Biochemist: The target is a bacterial DUF1871 domain-containing protein.

Target sequence: MSSNIDSDFYTLVREALHKKWDPIGVCAYSEEMGEYDGYLPNLCRILKEDGSEDQVFNFLWTAETDSMGLSGDVQATREFSRWLVSLKR

Starting minibinder: NEEERAEMLKELREEIIESIAESYLEMKAAGKSPSEIVAHIQEDIEEFERAEAEAEEEEMKKVYRSALHLLNFFERVSEREIQ

Predicted structure:
């Protein structure tokens, strides 16, 4: 029942990480989407378990500023988190 | 002061990232083979890994970490082009 929907959702989030969020900025250099795949399992779990915008933001912010070592873009990451949560309806 | 230091670190991150991207694009434009590009990037990775390990301040380690993520991405893309 949910496996095709879960696969479509996973693919949508994977694409969005590369094309909409992309904090490192790799999208300009390649269509390869694998850079952010390490975050997908936990991110999708948060979204499927009705995680709040704040939970999504905190997860992505930690990935951006700690794991990737970036300064971080609060507005972009907040807007992306809000968009992700809106996909749940 | 703390605000000036934070801005300096942000600018340094941006300069390093831009330099890495420019070097990659210059190698591509010069027609270097994927194998030559990988070799050059691996030398840069070793240098930045050493710099990250030797840095005393966590914020400086993060600058090098962000650079390594871009270098690793370019290395992976270039390695796939060999194959």
């Amino acid at each position: 029942m949910s496996s095709n929907i879960d696969s479509d959702f996973y693919t949508l989030v994977r694409e969005a990480l590369h094309k909409k969020w992309d904090p490192i900025g790799v999208c300009a250099y390649s269509e390869e989407m694998g850079e952010y795949d390490g975050y997908l399992p936990n991110l999708c779990r948060i979204l499927k378990e009705d995680g709040s915008e704040d939970q999504v933001f905190n997860f992505l912010w930690t990935a951006e500023t700690d794991s990737m070592g970036l300064s971080g873009d609060v507005q972009a990451t907040r807007e992306f988190s809000r968009w992700l949560v809106s996909l749940k309806r | 002061n703390e605000e000036e230091r934070a801005e300096m670190l942000k600018e340094l991150r941006e300069e390093i990232i831009e330099s890495i991207a420019e070097s990659y694009l210059e190698m591509k434009a010069a027609g270097k083979s994927p194998s030559e590009i990988v070799a050059h990037i691996q030398e840069d990775i070793e240098e930045f890994e050493r710099a990250e390990a030797e840095a005393e301040e966590e914020e400086m380690k993060k600058v090098y970490r962000s650079a390594l993520h871009l270098l690793n991405f370019f290395e992976r893309v270039s390695e796939r082009e060999i194959q």

Structural biologist: All structures and binding effects here are computed, not measured.

Biochemist: What does K62L do to the binder?

Structural biologist: Lys62, on binder helix 3, rests against target Gly69. Leucine is predicted to be very harmful, leaving no reliable pose. The positive charge may matter, since target Asp66 is nearby.

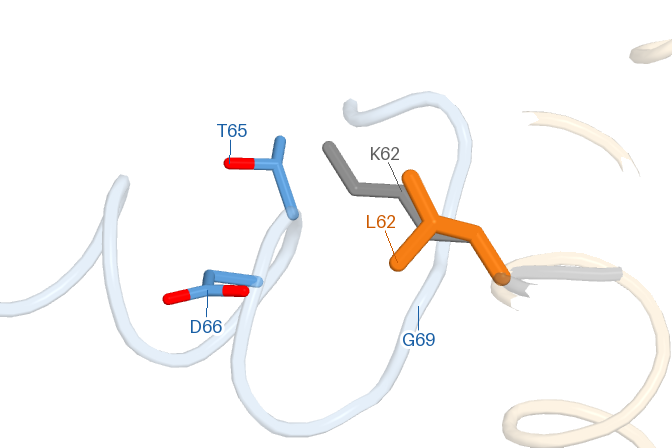
K62L near target Thr65, Asp66 and Gly69, with the old side chain gray, the new one orange and target residues blue. Dashes in these pictures mark polar contacts in a single prediction; only those that persist from model to model count as bonds in the text.

Biochemist: What about R65E/R76E?

Structural biologist: These helix 3 arginines form salt bridges with target Asp66 and Glu35, respectively. The pair ranks far worse, with no dependable placement. Both changes put acid opposite acid, so repulsion is plausible.

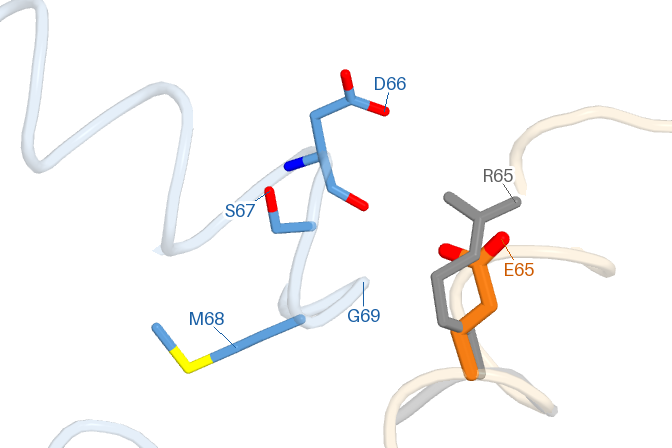
R65E beside target Asp66, Ser67 and Met68.

Biochemist: And K62E?

Structural biologist: This again replaces the lysine against target Gly69, and is predicted to be severely damaging. The pose is uncertain, but glutamate would probably be unwelcome near target Asp66.

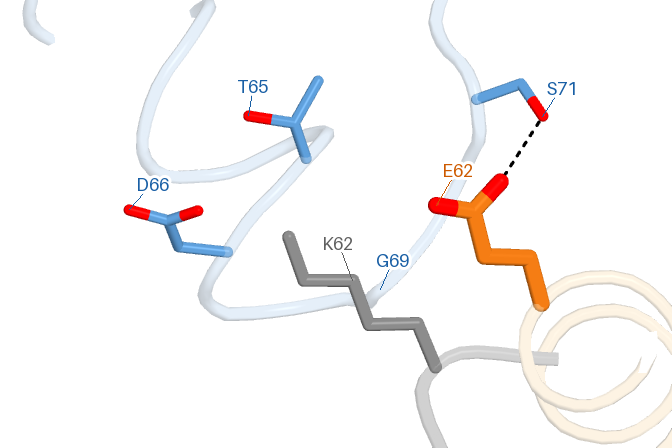
K62E with target Asp66, Gly69 and Ser71.

Biochemist: How does L25V/F73M fare?

Structural biologist: Leu25, on binder helix 1, touches target Tyr29, while Phe73, on helix 3, lies against target Val26, Ser30 and Glu35. The variant ranks much worse and cannot be placed confidently. A shorter side chain and a lost ring may both weaken packing.

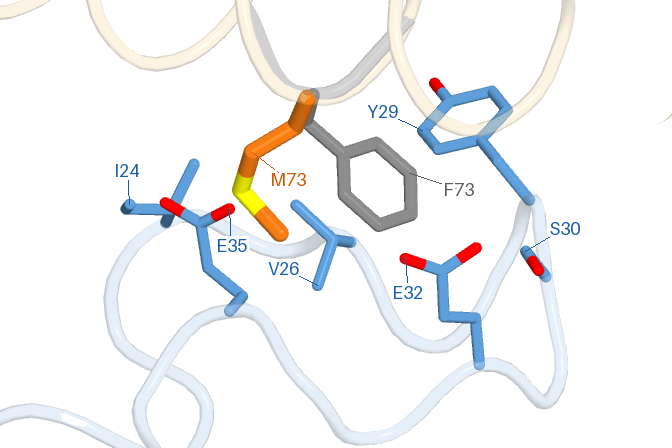
F73M among target Val26, Ser30 and Glu35.

Biochemist: What happens with A21E/R76Y?

Structural biologist: Binder Ala21, on helix 1, meets target Tyr29, and binder Arg76 pairs with target Glu35. Together the changes are predicted to be very harmful. No clear pose emerges; crowding the tyrosine with a charge or losing the salt bridge could be responsible.

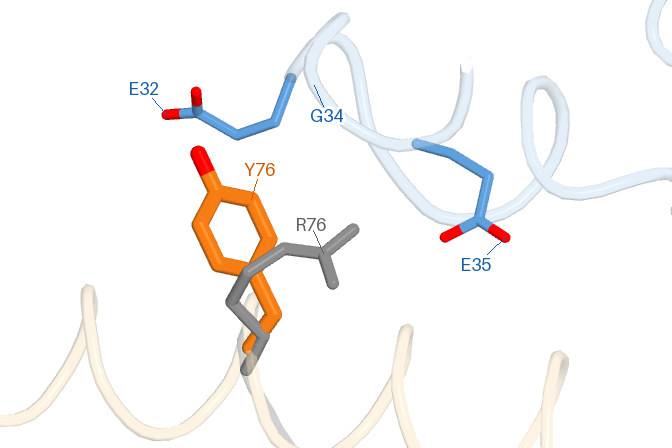
R76Y near target Glu32 and Glu35.

Biochemist: And S66N?

Structural biologist: Binder Ser66, on helix 3, touches target Leu70 and shares a backbone hydrogen bond with target Met68. Asparagine ranks better and becomes the baseline. It keeps the Leu70 contact and hydrogen bonds to the backbone of target Ile24. The pose shifts: binder Arg13 leaves target Gly69, Leu70 and Ser71 for the Pro23 backbone, while binder Glu59 bonds to target Ser71 and binder Lys62 meets target Leu70. The longer amide's reach may favor this arrangement.

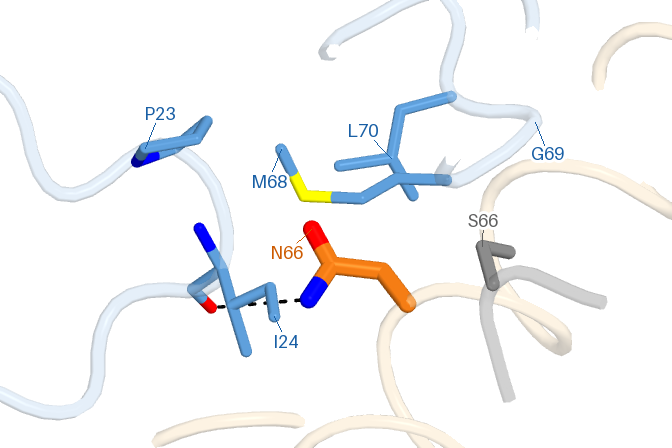
S66N with target Ile24, Met68 and Leu70.

Biochemist: From that baseline, what about R13I/K62H/R76E?

Structural biologist: Binder Arg13, on helix 1, bonds to the backbones of target Pro23 and Ile24. Binder Lys62 touches target Leu70 and Ser71, and binder Arg76 pairs with target Glu35. The combination ranks far worse, without a trustworthy pose. Removing three positive charges probably suits this acidic site poorly.

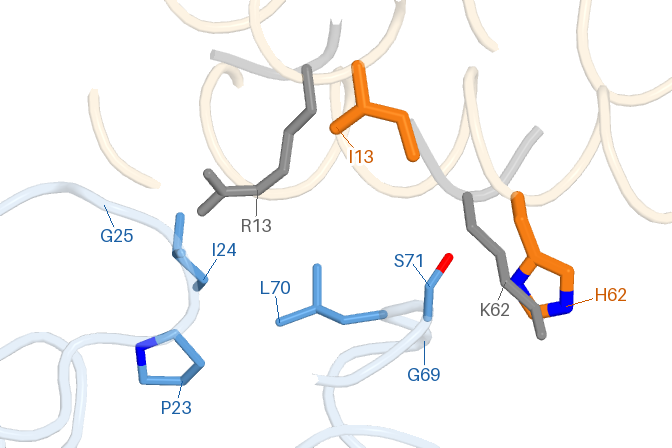
K62H and R13I near target Pro23, Ile24, Leu70 and Ser71.

Biochemist: What does R13Y/H69Y do?

Structural biologist: Besides that backbone-bonding arginine, it replaces helix 3's His69, which sits against target Ile24 and Met68 and bonds to the latter's backbone. It is predicted to be highly damaging. The placement is unresolved, though bulky tyrosines may be unable to reproduce those hydrogen bonds.

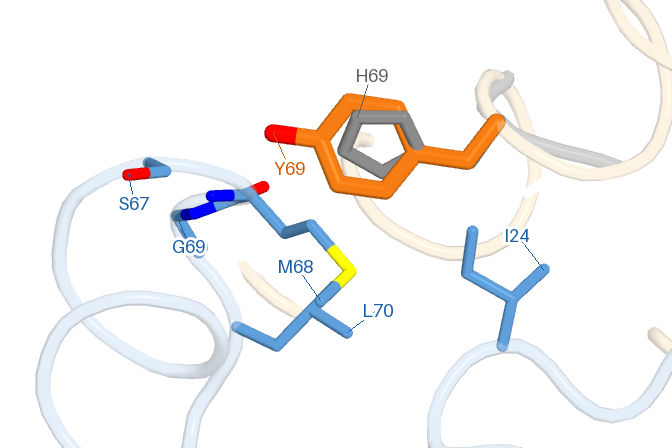
H69Y beside target Ile24, Ser67 and Met68.

Biochemist: And R13I/F73K?

Structural biologist: Binder Arg13 holds the target backbone, and binder Phe73 covers target Val26, Ser30, Glu32 and Glu35. This round ranks much worse, with no convincing pose. Isoleucine's side chain cannot hydrogen bond, and lysine may replace the ring poorly despite the neighboring acids.

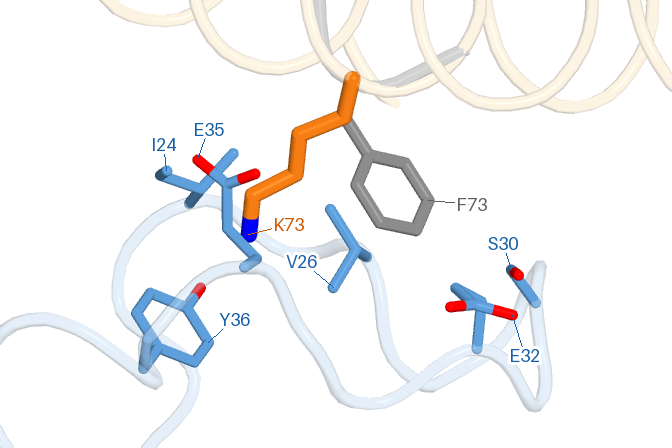
F73K among target Val26, Ser30, Glu32 and Glu35.

Biochemist: How about E18D/A21I/R80K?

Structural biologist: On binder helix 1, Glu18 grazes target Tyr29 and Ala21 rests against it; on helix 3, Arg80 pairs with target Glu32. The set is predicted to be very harmful and leaves the pose uncertain. Bulk at position 21 is a suspect, though it is not isolated.

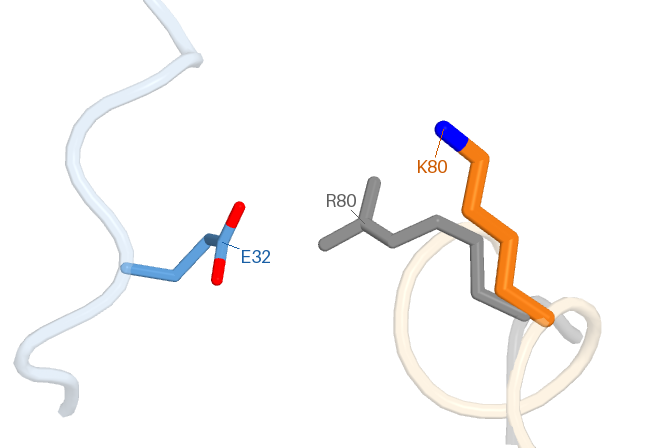
R80K opposite target Glu32.

Biochemist: What comes of R65V/R76E?

Structural biologist: Binder Arg65 now touches target Gly69 and bonds to its backbone, while binder Arg76 still pairs with target Glu35. The result ranks far worse, with no reliable placement. A lost hydrogen bond and charge repulsion could each contribute.

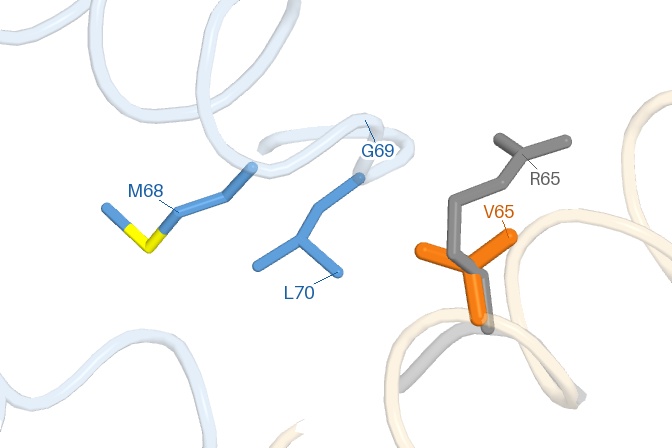
R65V near target Met68, Gly69 and Leu70.

Biochemist: And E2R/A21G/N66S?

Structural biologist: Binder Glu2, on helix 1, has no persistent target contact. Binder Ala21 meets target Tyr29, and binder Asn66 engages target Ile24 and Leu70. The trio is predicted to be helpful and becomes the baseline, undoing S66N. Arg2 also lacks a steady partner, Gly21 and Ser66 only brush target Tyr29 and Leu70, respectively, and binder Lys62 loses target Leu70. These contacts don't explain the gain, although added positive charge might help.

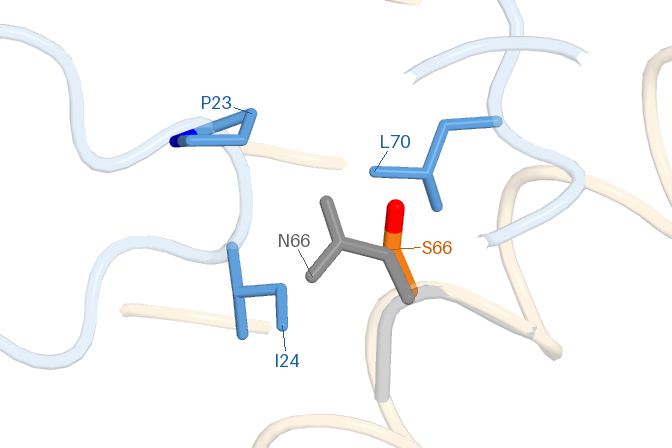
N66S with target Pro23, Ile24 and Leu70.

Biochemist: What about Y24W/E59N?

Structural biologist: Binder Tyr24, on helix 1, skims target Tyr29, and Glu59, on helix 3, hydrogen bonds to target Ser71. This pair ranks worse. Trp24 settles against Tyr29, but Asn59 has no steady partner. The pose shifts, bringing binder Arg13 to the target's Gly69–Ser71 loop, while binder Lys62, Arg65 and His69 each lose an interaction. The exchange may be unfavorable overall, but no single contact explains it.

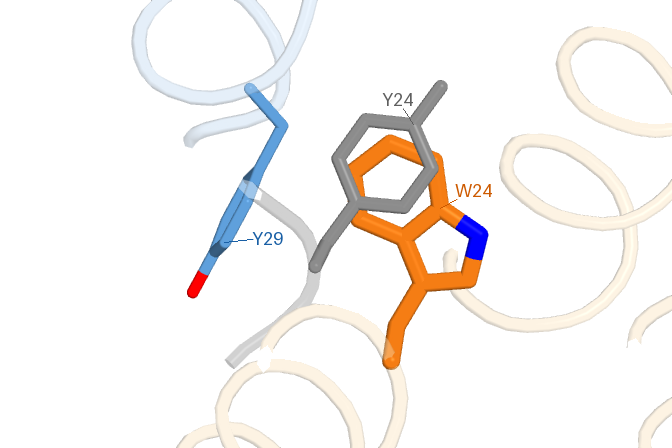
Y24W beside target Tyr29.

Biochemist: And F74A?

Structural biologist: Phe74, on binder helix 3, lies against target Tyr29. Alanine is predicted to be severely damaging, and no credible pose remains. As a lone change, it suggests that this aromatic packing is an anchor.

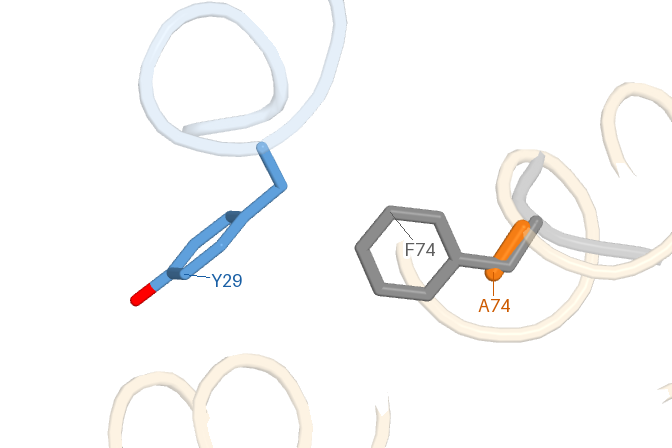
F74A beside target Tyr29.

Biochemist: How does K62S/S66D rank?

Structural biologist: Binder Lys62 touches target Ser71, and binder Ser66 brushes target Leu70. The variant ranks far worse. Asp66 on the binder hydrogen bonds to Ser71's backbone and side chain, but Ser62 hardly reaches that residue, binder Glu59 releases it, and binder Arg65 loses target Gly69. The new bonds apparently cannot offset those losses and the more negative charge.

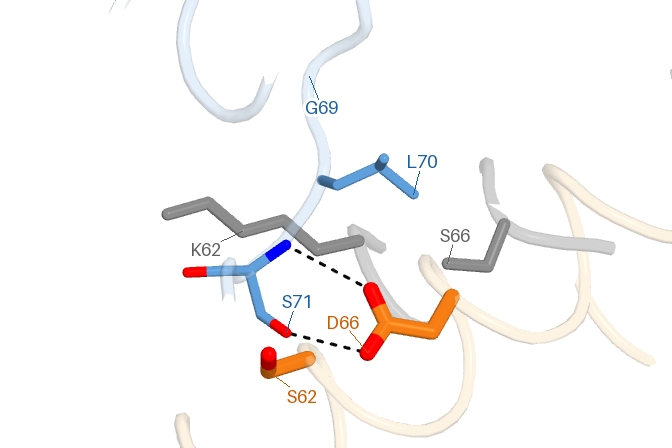
S66D and K62S near target Gly69, Leu70 and Ser71.

Biochemist: What does I17F/R80K do?

Structural biologist: Binder Ile17, on helix 1, scarcely reaches target Ile24 and Tyr29, while binder Arg80 pairs with target Glu32. The changes are predicted to be advantageous and are kept. Phe17 packs against Ile24, and Lys80 lies along Glu32, preserving the salt bridge. As the pose shifts, binder Arg13 gains target Gly69 and Ser71, and binder Tyr24 meets target Tyr29. Binder Glu59 and Lys62 leave Ser71, and binder Arg65 loses its Gly69 bond. The ring may fill space better, but neither change is isolated.

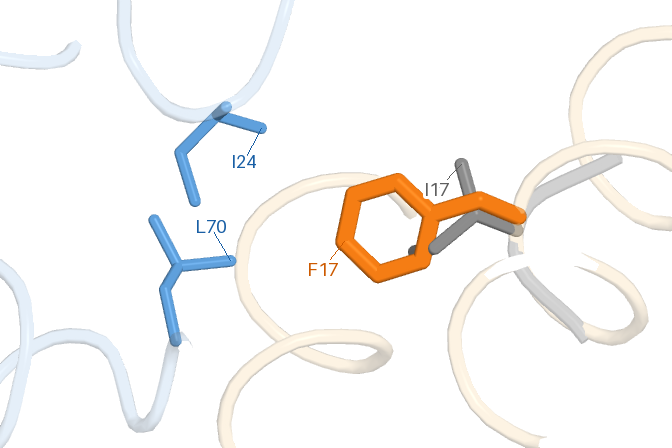
I17F with target Ile24 and Leu70.

Biochemist: Which design is best overall?

Structural biologist: That one, carrying E2R/I17F/A21G/R80K. It ranks far better than the start, with a confidently predicted interface.

Final sequence: NREERAEMLKELREEIFESIGESYLEMKAAGKSPSEIVAHIQEDIEEFERAEAEAEEEEMKKVYRSALHLLNFFERVSEKEIQ

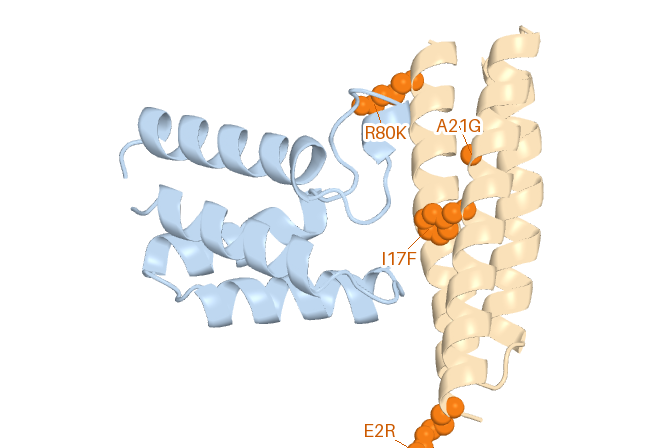
The final complex, with the target pale blue, the binder pale orange and side chains that differ from the start as orange spheres.

Biochemist: So what does this target want from a binder?

Structural biologist: The predictions favor a hydrophobic center. Binder Phe17 and Leu70 cover target Ile24; binder Tyr24, Leu25 and Phe74 surround target Tyr29; and binder Phe73 lies over target Val26 and Ser30.

Around it, they favor long, positive side chains, with binder Lys62, Arg76 and Lys80 pairing with target Asp66, Glu35 and Glu32, respectively. Binder Arg13, Arg65 and His69 add hydrogen bonds to the target backbone, and position 66 suits a small, neutral, polar residue.

Single changes argue most clearly for keeping binder Lys62 and Phe74. Combined changes suggest, less firmly, avoiding acids at binder positions 65, 66 and 76, bulk at 21, and loss of the ring at 73.